Learning an interface by guessing: a minibinder against a Class I SAM-dependent methyltransferase

The target is a Class I SAM-dependent methyltransferase.
Target sequence: MAEQTILDVCCGSRMFWFNKQDTRAVFTDIRAEEHELCDGRRLVISPDLIADFRSLPFPDSSFPVVVFDPPHLERVGQSAWMGKKYGRLNKKTWRSDLRTGFKEAFRVLRPHGVLIFKWNETQIPVSQILALTDAKPAIGQRTGKNDKTHWIIFVKD
Starting binder sequence: GKSKKNKKVYAKAFKALIKFYKKNFSKYSDKDKLRMIRNMAIVIRNARKFLTPEEIVELLKLLKEVKKEIPPKYRKYVRRPIRFLKRLLKKQ

Every structure and every effect described here is the output of a structure prediction model; nobody has measured binding.

The starting design is the current lead. What happens if binder residue N39, in helix 2, becomes a tyrosine, N39Y?

Prediction: the mutation is predicted to destabilize the complex severely, so the current lead stays. In the lead, N39 lies against the target's A51 and P57, and its side chain hydrogen-bonds to the backbone of the target's I50 and D52. With Y39 the model settles on no reliable placement, so there are no new contacts to compare. A likely reason is size: tyrosine is much bulkier than asparagine.

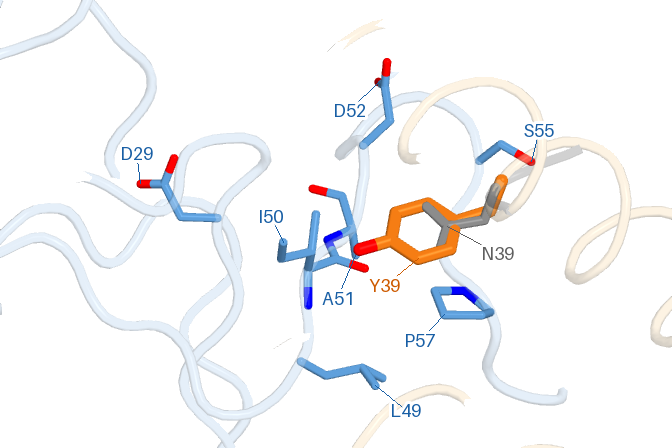
N39Y laid onto the earlier design's pose, with the old side chain gray, the new one orange and target residues including I50, A51, D52 and P57 blue. In every panel, a dashed line is a polar contact in that particular model; the text counts only contacts that most of the models share.

Helix 2 also holds binder residue D32. How does the same lead respond to D32E + N39V, a longer acid at one position and a greasy side chain at the other?

Prediction: predicted affinity falls sharply, and neither mutation is kept. Before the change, D32 touches the target's P59 and forms a salt bridge with its R107, although the target's acidic D60 is also near. N39 makes the hydrogen bonds described above. The variant has no dependable pose. Valine's side chain cannot hydrogen-bond, which may contribute, but the two mutations came together and the blame cannot be divided.

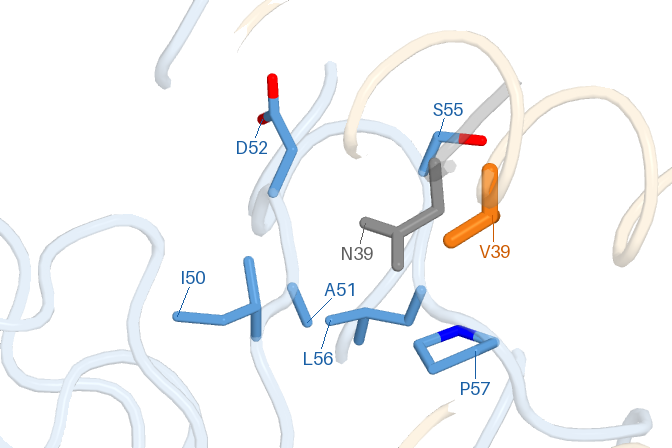
N39V in close-up, with target residues including I50, A51, D52 and P57.

Now one mutation in each of two helices: Y10V in helix 1 and M36D in helix 2. Does Y10V + M36D help or hurt?

Prediction: it hurts badly, with a large predicted loss of affinity, and the lead is unchanged. Y10 rests on the target's A32 and I50, while M36 covers its P57. Once both are replaced, the model cannot place the binder with confidence. Valine lacks tyrosine's broad ring, and aspartate puts a charge where a greasy side chain met a proline. Either could plausibly matter, and this variant cannot separate them.

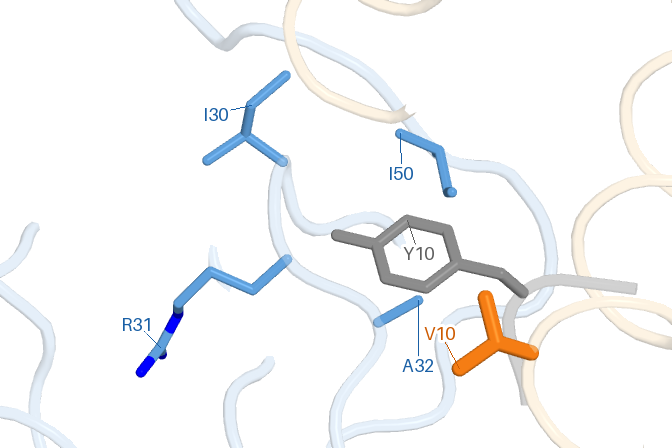
Y10V laid onto the earlier design's pose, with target residues I30, R31, A32 and I50.

Suppose Y10 becomes methionine instead, and F20, further along helix 1, gains a hydroxyl. What does Y10M + F20Y do?

Prediction: predicted affinity falls, though less drastically than in the variants so far, and the lead stays. M10 still covers the target's A32 and I50. F20 packs against L49, P57 and F58 of the target; Y20 keeps L49 and F58, but meets P57 through a side-chain hydrogen bond to its backbone. Binder N6 also gains contact with the target's E33. These contacts do not explain the loss. The added polarity among greasy neighbors is one possible cause.

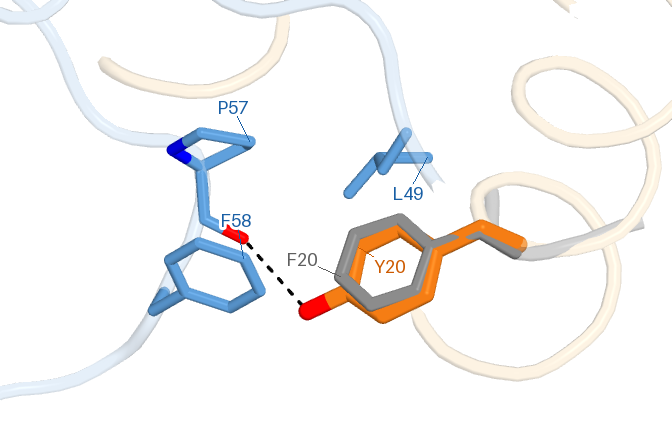
F20Y in close-up, with target residues L49, P57 and F58.

Binder residue Y28 sits in the loop between helices 1 and 2. What if it loses only its hydroxyl, as Y28F?

Prediction: this single mutation is predicted to destabilize the complex, so Y28 remains in the lead. Both the old and the new ring lie against the target's P59, and N6 gains contact with the target's E33. The listed contacts therefore give no clear reason for the drop. What certainly changes is polarity, so a polar group may be useful here.

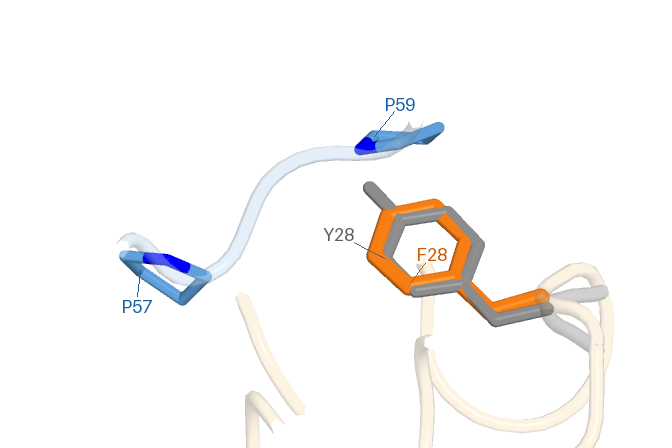
Y28F in close-up, with target residues P57 and P59.

Two charged residues of helix 2 are next. Where does predicted affinity go with D32S + R35L?

Prediction: sharply down, and both charged residues stay in the lead. There, D32 pairs with the target's R107, while R35 forms salt bridges with its D60 and E104 and also lies against R107, a neighbor of like charge. The variant yields no trustworthy pose. Neither serine nor leucine carries a charge, so lost salt bridges are a reasonable inference, with the two contributions left unresolved.

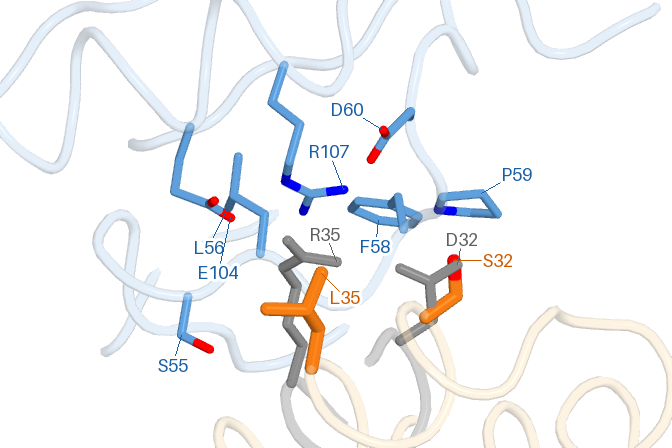
D32S and R35L in close-up, with target residues including P59, D60, E104 and R107.

Back in helix 1, binder residue A16 is small. What does a long, positively charged side chain do there, as A16R?

Prediction: predicted affinity rises, and this variant becomes the current lead. A16 only grazes the target's D48 and L49. R16 lies against D48, and its side chain hydrogen-bonds to the backbone of the target's P47. Elsewhere, the side chain of Y28 gains a hydrogen bond to the backbone of P57. The mutation was made alone, so the credit is its own. Arginine's greater reach and its positive charge beside an acidic residue probably both suit this spot.

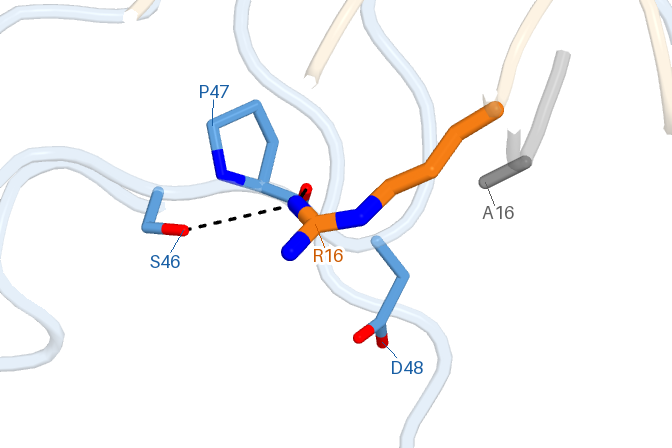
A16R in close-up, with target residues S46, P47 and D48.

With R16 in place, consider the loop again and a subtle reshaping in helix 2. Is Y28Q + I42L an improvement?

Prediction: yes, the pair is predicted to stabilize the complex, and both mutations join the current lead. The local contacts do not make this obvious. Y28 had touched P59 and hydrogen-bonded to the backbone of P57, whereas Q28 makes only slight contact with P59. Residue 42 touches the target's D52 before and after. Elsewhere, the side chain of R38 gains a hydrogen bond to the backbone of the target's R54, and N46 now meets its I30. Those gains may help, but neither mutation can claim the credit.

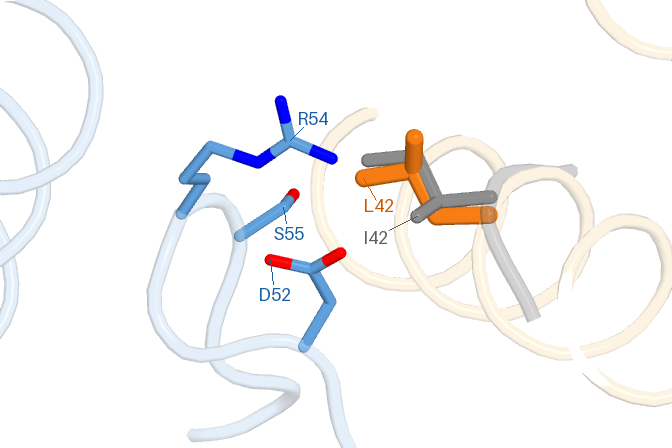
I42L in close-up, with target residues D52, R54 and S55.

Helix 2 offers two asparagines to change, one to a smaller polar residue and one to a greasy one. What follows from N39S + N46M?

Prediction: predicted affinity rises again, and this variant is the new current lead. N39 had touched A51, S55 and P57 and bonded to the backbone of D52; S39 keeps P57 and hydrogen-bonds through its side chain to the backbone of S55. M46 still covers the target's I30 but gives up N46's hydrogen bond to that residue's backbone. V43 gains contact with I30, while D32 loses its salt bridge with R107 and R35 loses a backbone hydrogen bond to S55. A greasy M46 beside isoleucine is a sensible match, but the gain belongs to the pair.

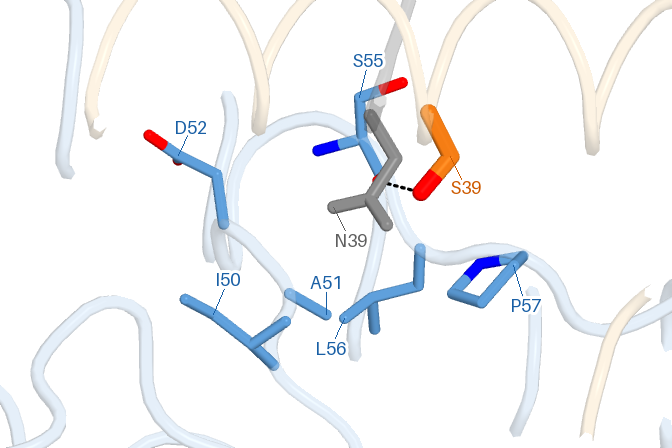
N39S in close-up, with target residues including A51, D52, S55 and P57.

Returning to F20, what if the ring is swapped for a flexible, greasy chain, F20M?

Prediction: predicted affinity falls, and F20 stays in the lead. M20 keeps the target's L49 and P57 but loses F58. R16 exchanges a hydrogen bond to S46 for one to the backbone of D48, and V43 loses I30. Since this mutation stands alone, the drop is its own. Methionine has no aromatic ring to offer F58, which is a plausible reason.

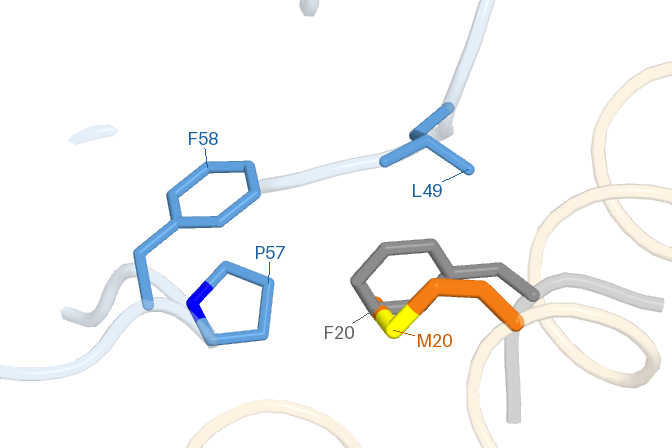
F20M in close-up, with target residues L49, P57 and F58.

What if the charge at position 35 is reversed while helix 1 loses a ring, in Y10M + R35E?

Prediction: the pair is predicted to destabilize the complex, and the lead does not change. M10 keeps A32 but loses the target's R31 and I50. R35 had paired with D60; E35 pairs with R107 instead and sits near the like-charged E104. S39 gains a backbone hydrogen bond to S55, D32 again lies near D60, and V43 loses I30. A negative side chain cannot form a salt bridge with D60, which may be part of the cost, alongside the lost contacts of Y10.

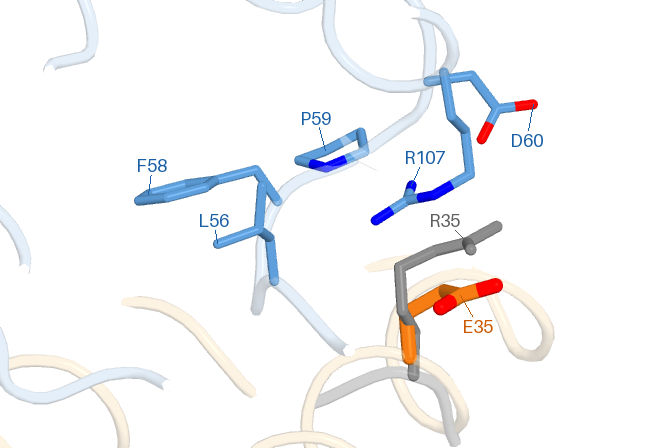
R35E in close-up, with target residues including P59, D60 and R107.

Helix 1 also places V9 at the interface. What is the effect of V9N + F20Y?

Prediction: predicted affinity drops steeply, so V9 and F20 are retained. The binder takes up a different pose. V9 had covered the target's A32 and E33, but N9 just brushes S55. Y20 now meets A32, P47, L49 and I50 and hydrogen-bonds to the backbone of P47, so it is hardly short of contacts. Polar asparagine may be a poor substitute for greasy valine, yet the shared change leaves this unproven.

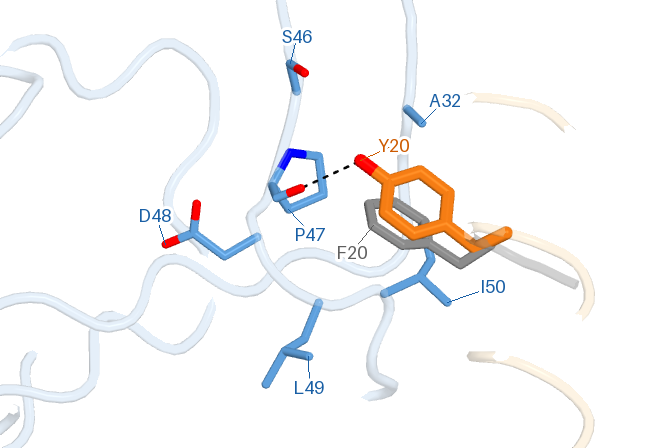
F20Y with the old binder laid onto the new pose, and target residues including A32, P47, L49 and I50.

Could position 39 return to asparagine if Y21, in helix 1, becomes arginine? The variant is Y21R + S39N.

Prediction: the complex is predicted to be strongly destabilized, and the lead keeps Y21 and S39. The pose shifts. Y21 had only skimmed P57, and R21 finds no lasting partner. N39 still touches P57 but bonds to the backbone of I50 instead of S55. R16 gains a salt bridge with D48, now near the like-charged R14 of the target, and loses S46; Y10 loses R31 and L17 loses I50. Those losses in helix 1 may explain part of the fall.

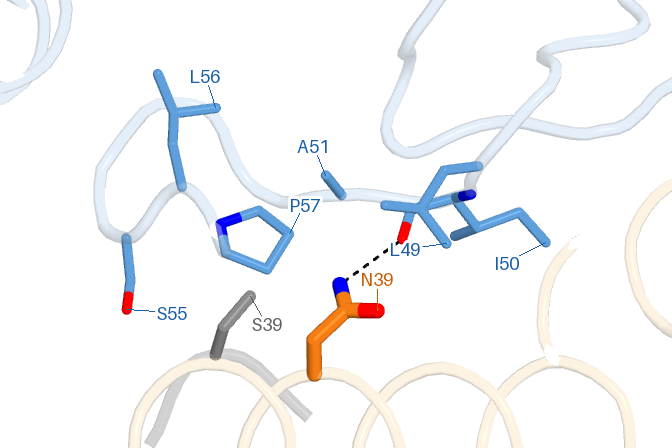
S39N in close-up, with target residues including I50, A51, S55 and P57.

What about trimming M36 in helix 2 and changing Y77 in helix 4, as M36V + Y77H?

Prediction: predicted affinity falls heavily, and neither mutation is adopted. M36 covers P57, while V36 scarcely reaches it; N6 also loses E33. Position 77 has no lasting target contact before or after. Valine's shorter side chain is a likely contributor, although a indirect effect of Y77H cannot be excluded.

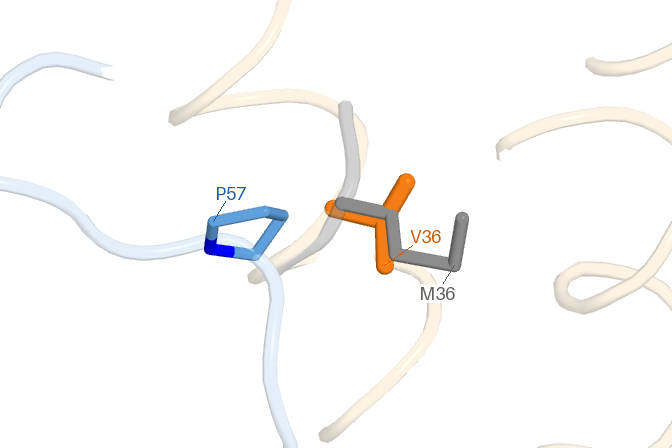
M36V in close-up, with target residue P57.

What happens when two helix 1 residues both become methionine, in Y10M + R16M?

Prediction: predicted affinity falls, and the lead stands. M10 retains A32 but loses R31 and I50. M16 still touches D48 but loses both hydrogen bonds R16 had made, to S46 and to the backbone of P47. The pose shifts, and N6 and A13 lose E33 and I50 respectively. Methionine has neither arginine's charge nor its hydrogen-bonding ability, a plausible but unisolated cause.

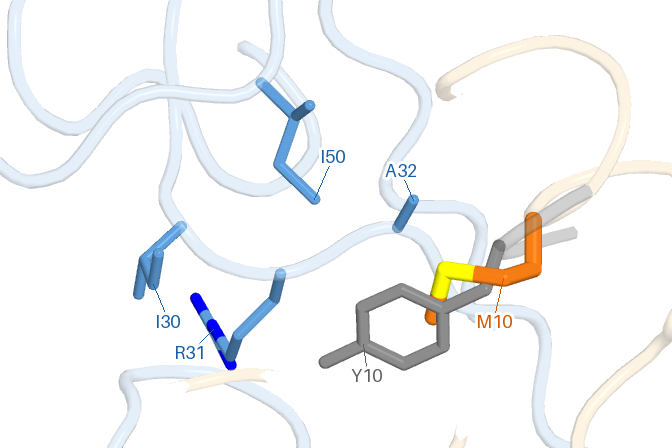
Y10M in close-up, with target residues I30, R31, A32 and I50.

Finally, can larger aromatic side chains serve at position 20 in helix 1 and position 38 in helix 2, as F20W + R38Y?

Prediction: no, predicted affinity falls sharply and the lead is kept. W20 holds P57 and F58 but loses L49. Residue 38 makes only marginal contact with S55 either way. Tryptophan's extra bulk may fit poorly beside L49, though R38Y could also contribute.

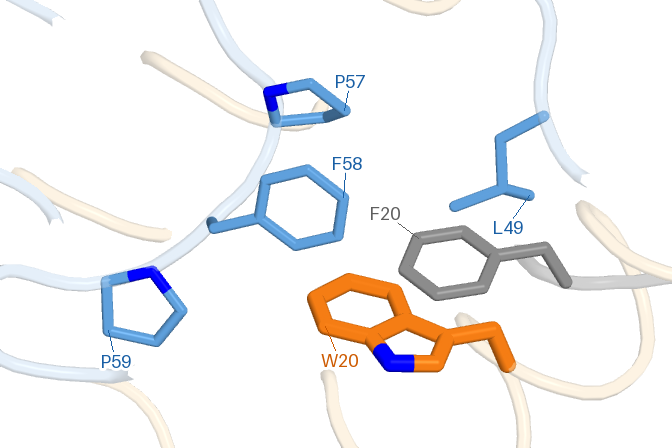
F20W in close-up, with target residues L49, P57, F58 and P59.

The best design is therefore the lead carrying A16R, Y28Q, I42L, N39S and N46M, with a predicted affinity far above that of the start.
Final binder sequence: GKSKKNKKVYAKAFKRLIKFYKKNFSKQSDKDKLRMIRSMALVIRMARKFLTPEEIVELLKLLKEVKKEIPPKYRKYVRRPIRFLKRLLKKQ

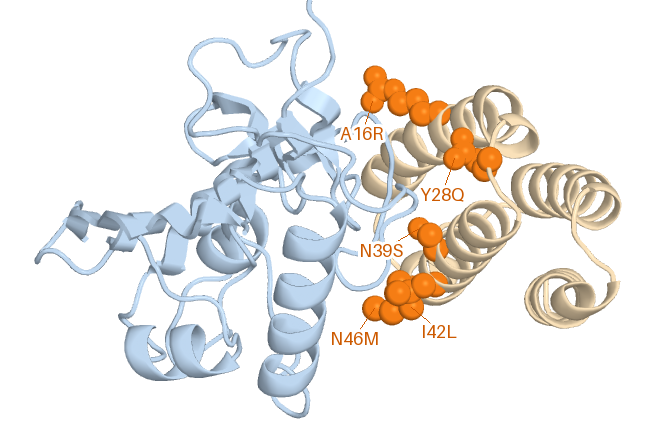
The whole final complex, with the target pale blue, the binder pale orange and the side chains that differ from the start shown as orange spheres.

What, then, does this target want from a binder? The predictions favor a greasy core with polar and charged contacts around it. In helix 1, V9, Y10, A13, L17 and F20 cover a stretch of the target that includes A32, L49, I50, P57 and F58. Phenylalanine is the best choice tried at position 20: methionine alone is worse, and tyrosine and tryptophan fare badly in combinations. Keep tyrosine at position 10, with the caution that its replacements were never tested alone.

In helix 2, M36 suits P57 better than the shorter valine or aspartate appear to, while M46 and V43 meet I30. Position 39 seems to want a small polar side chain, and serine is the choice in the best design; avoid bulky tyrosine there, and probably valine.

Around this core, the clearest lesson is arginine at position 16, beside P47 and D48. R35 should probably stay positive to pair with D60, and D32 is best left alone, since both of its replacements came in poor variants. In the loop, Q28 is accepted alongside L42, whereas removing the hydroxyl from Y28 was unfavorable in the earlier lead. N6, A13, L17 and V43 were never mutated, so their importance is inferred from contacts alone.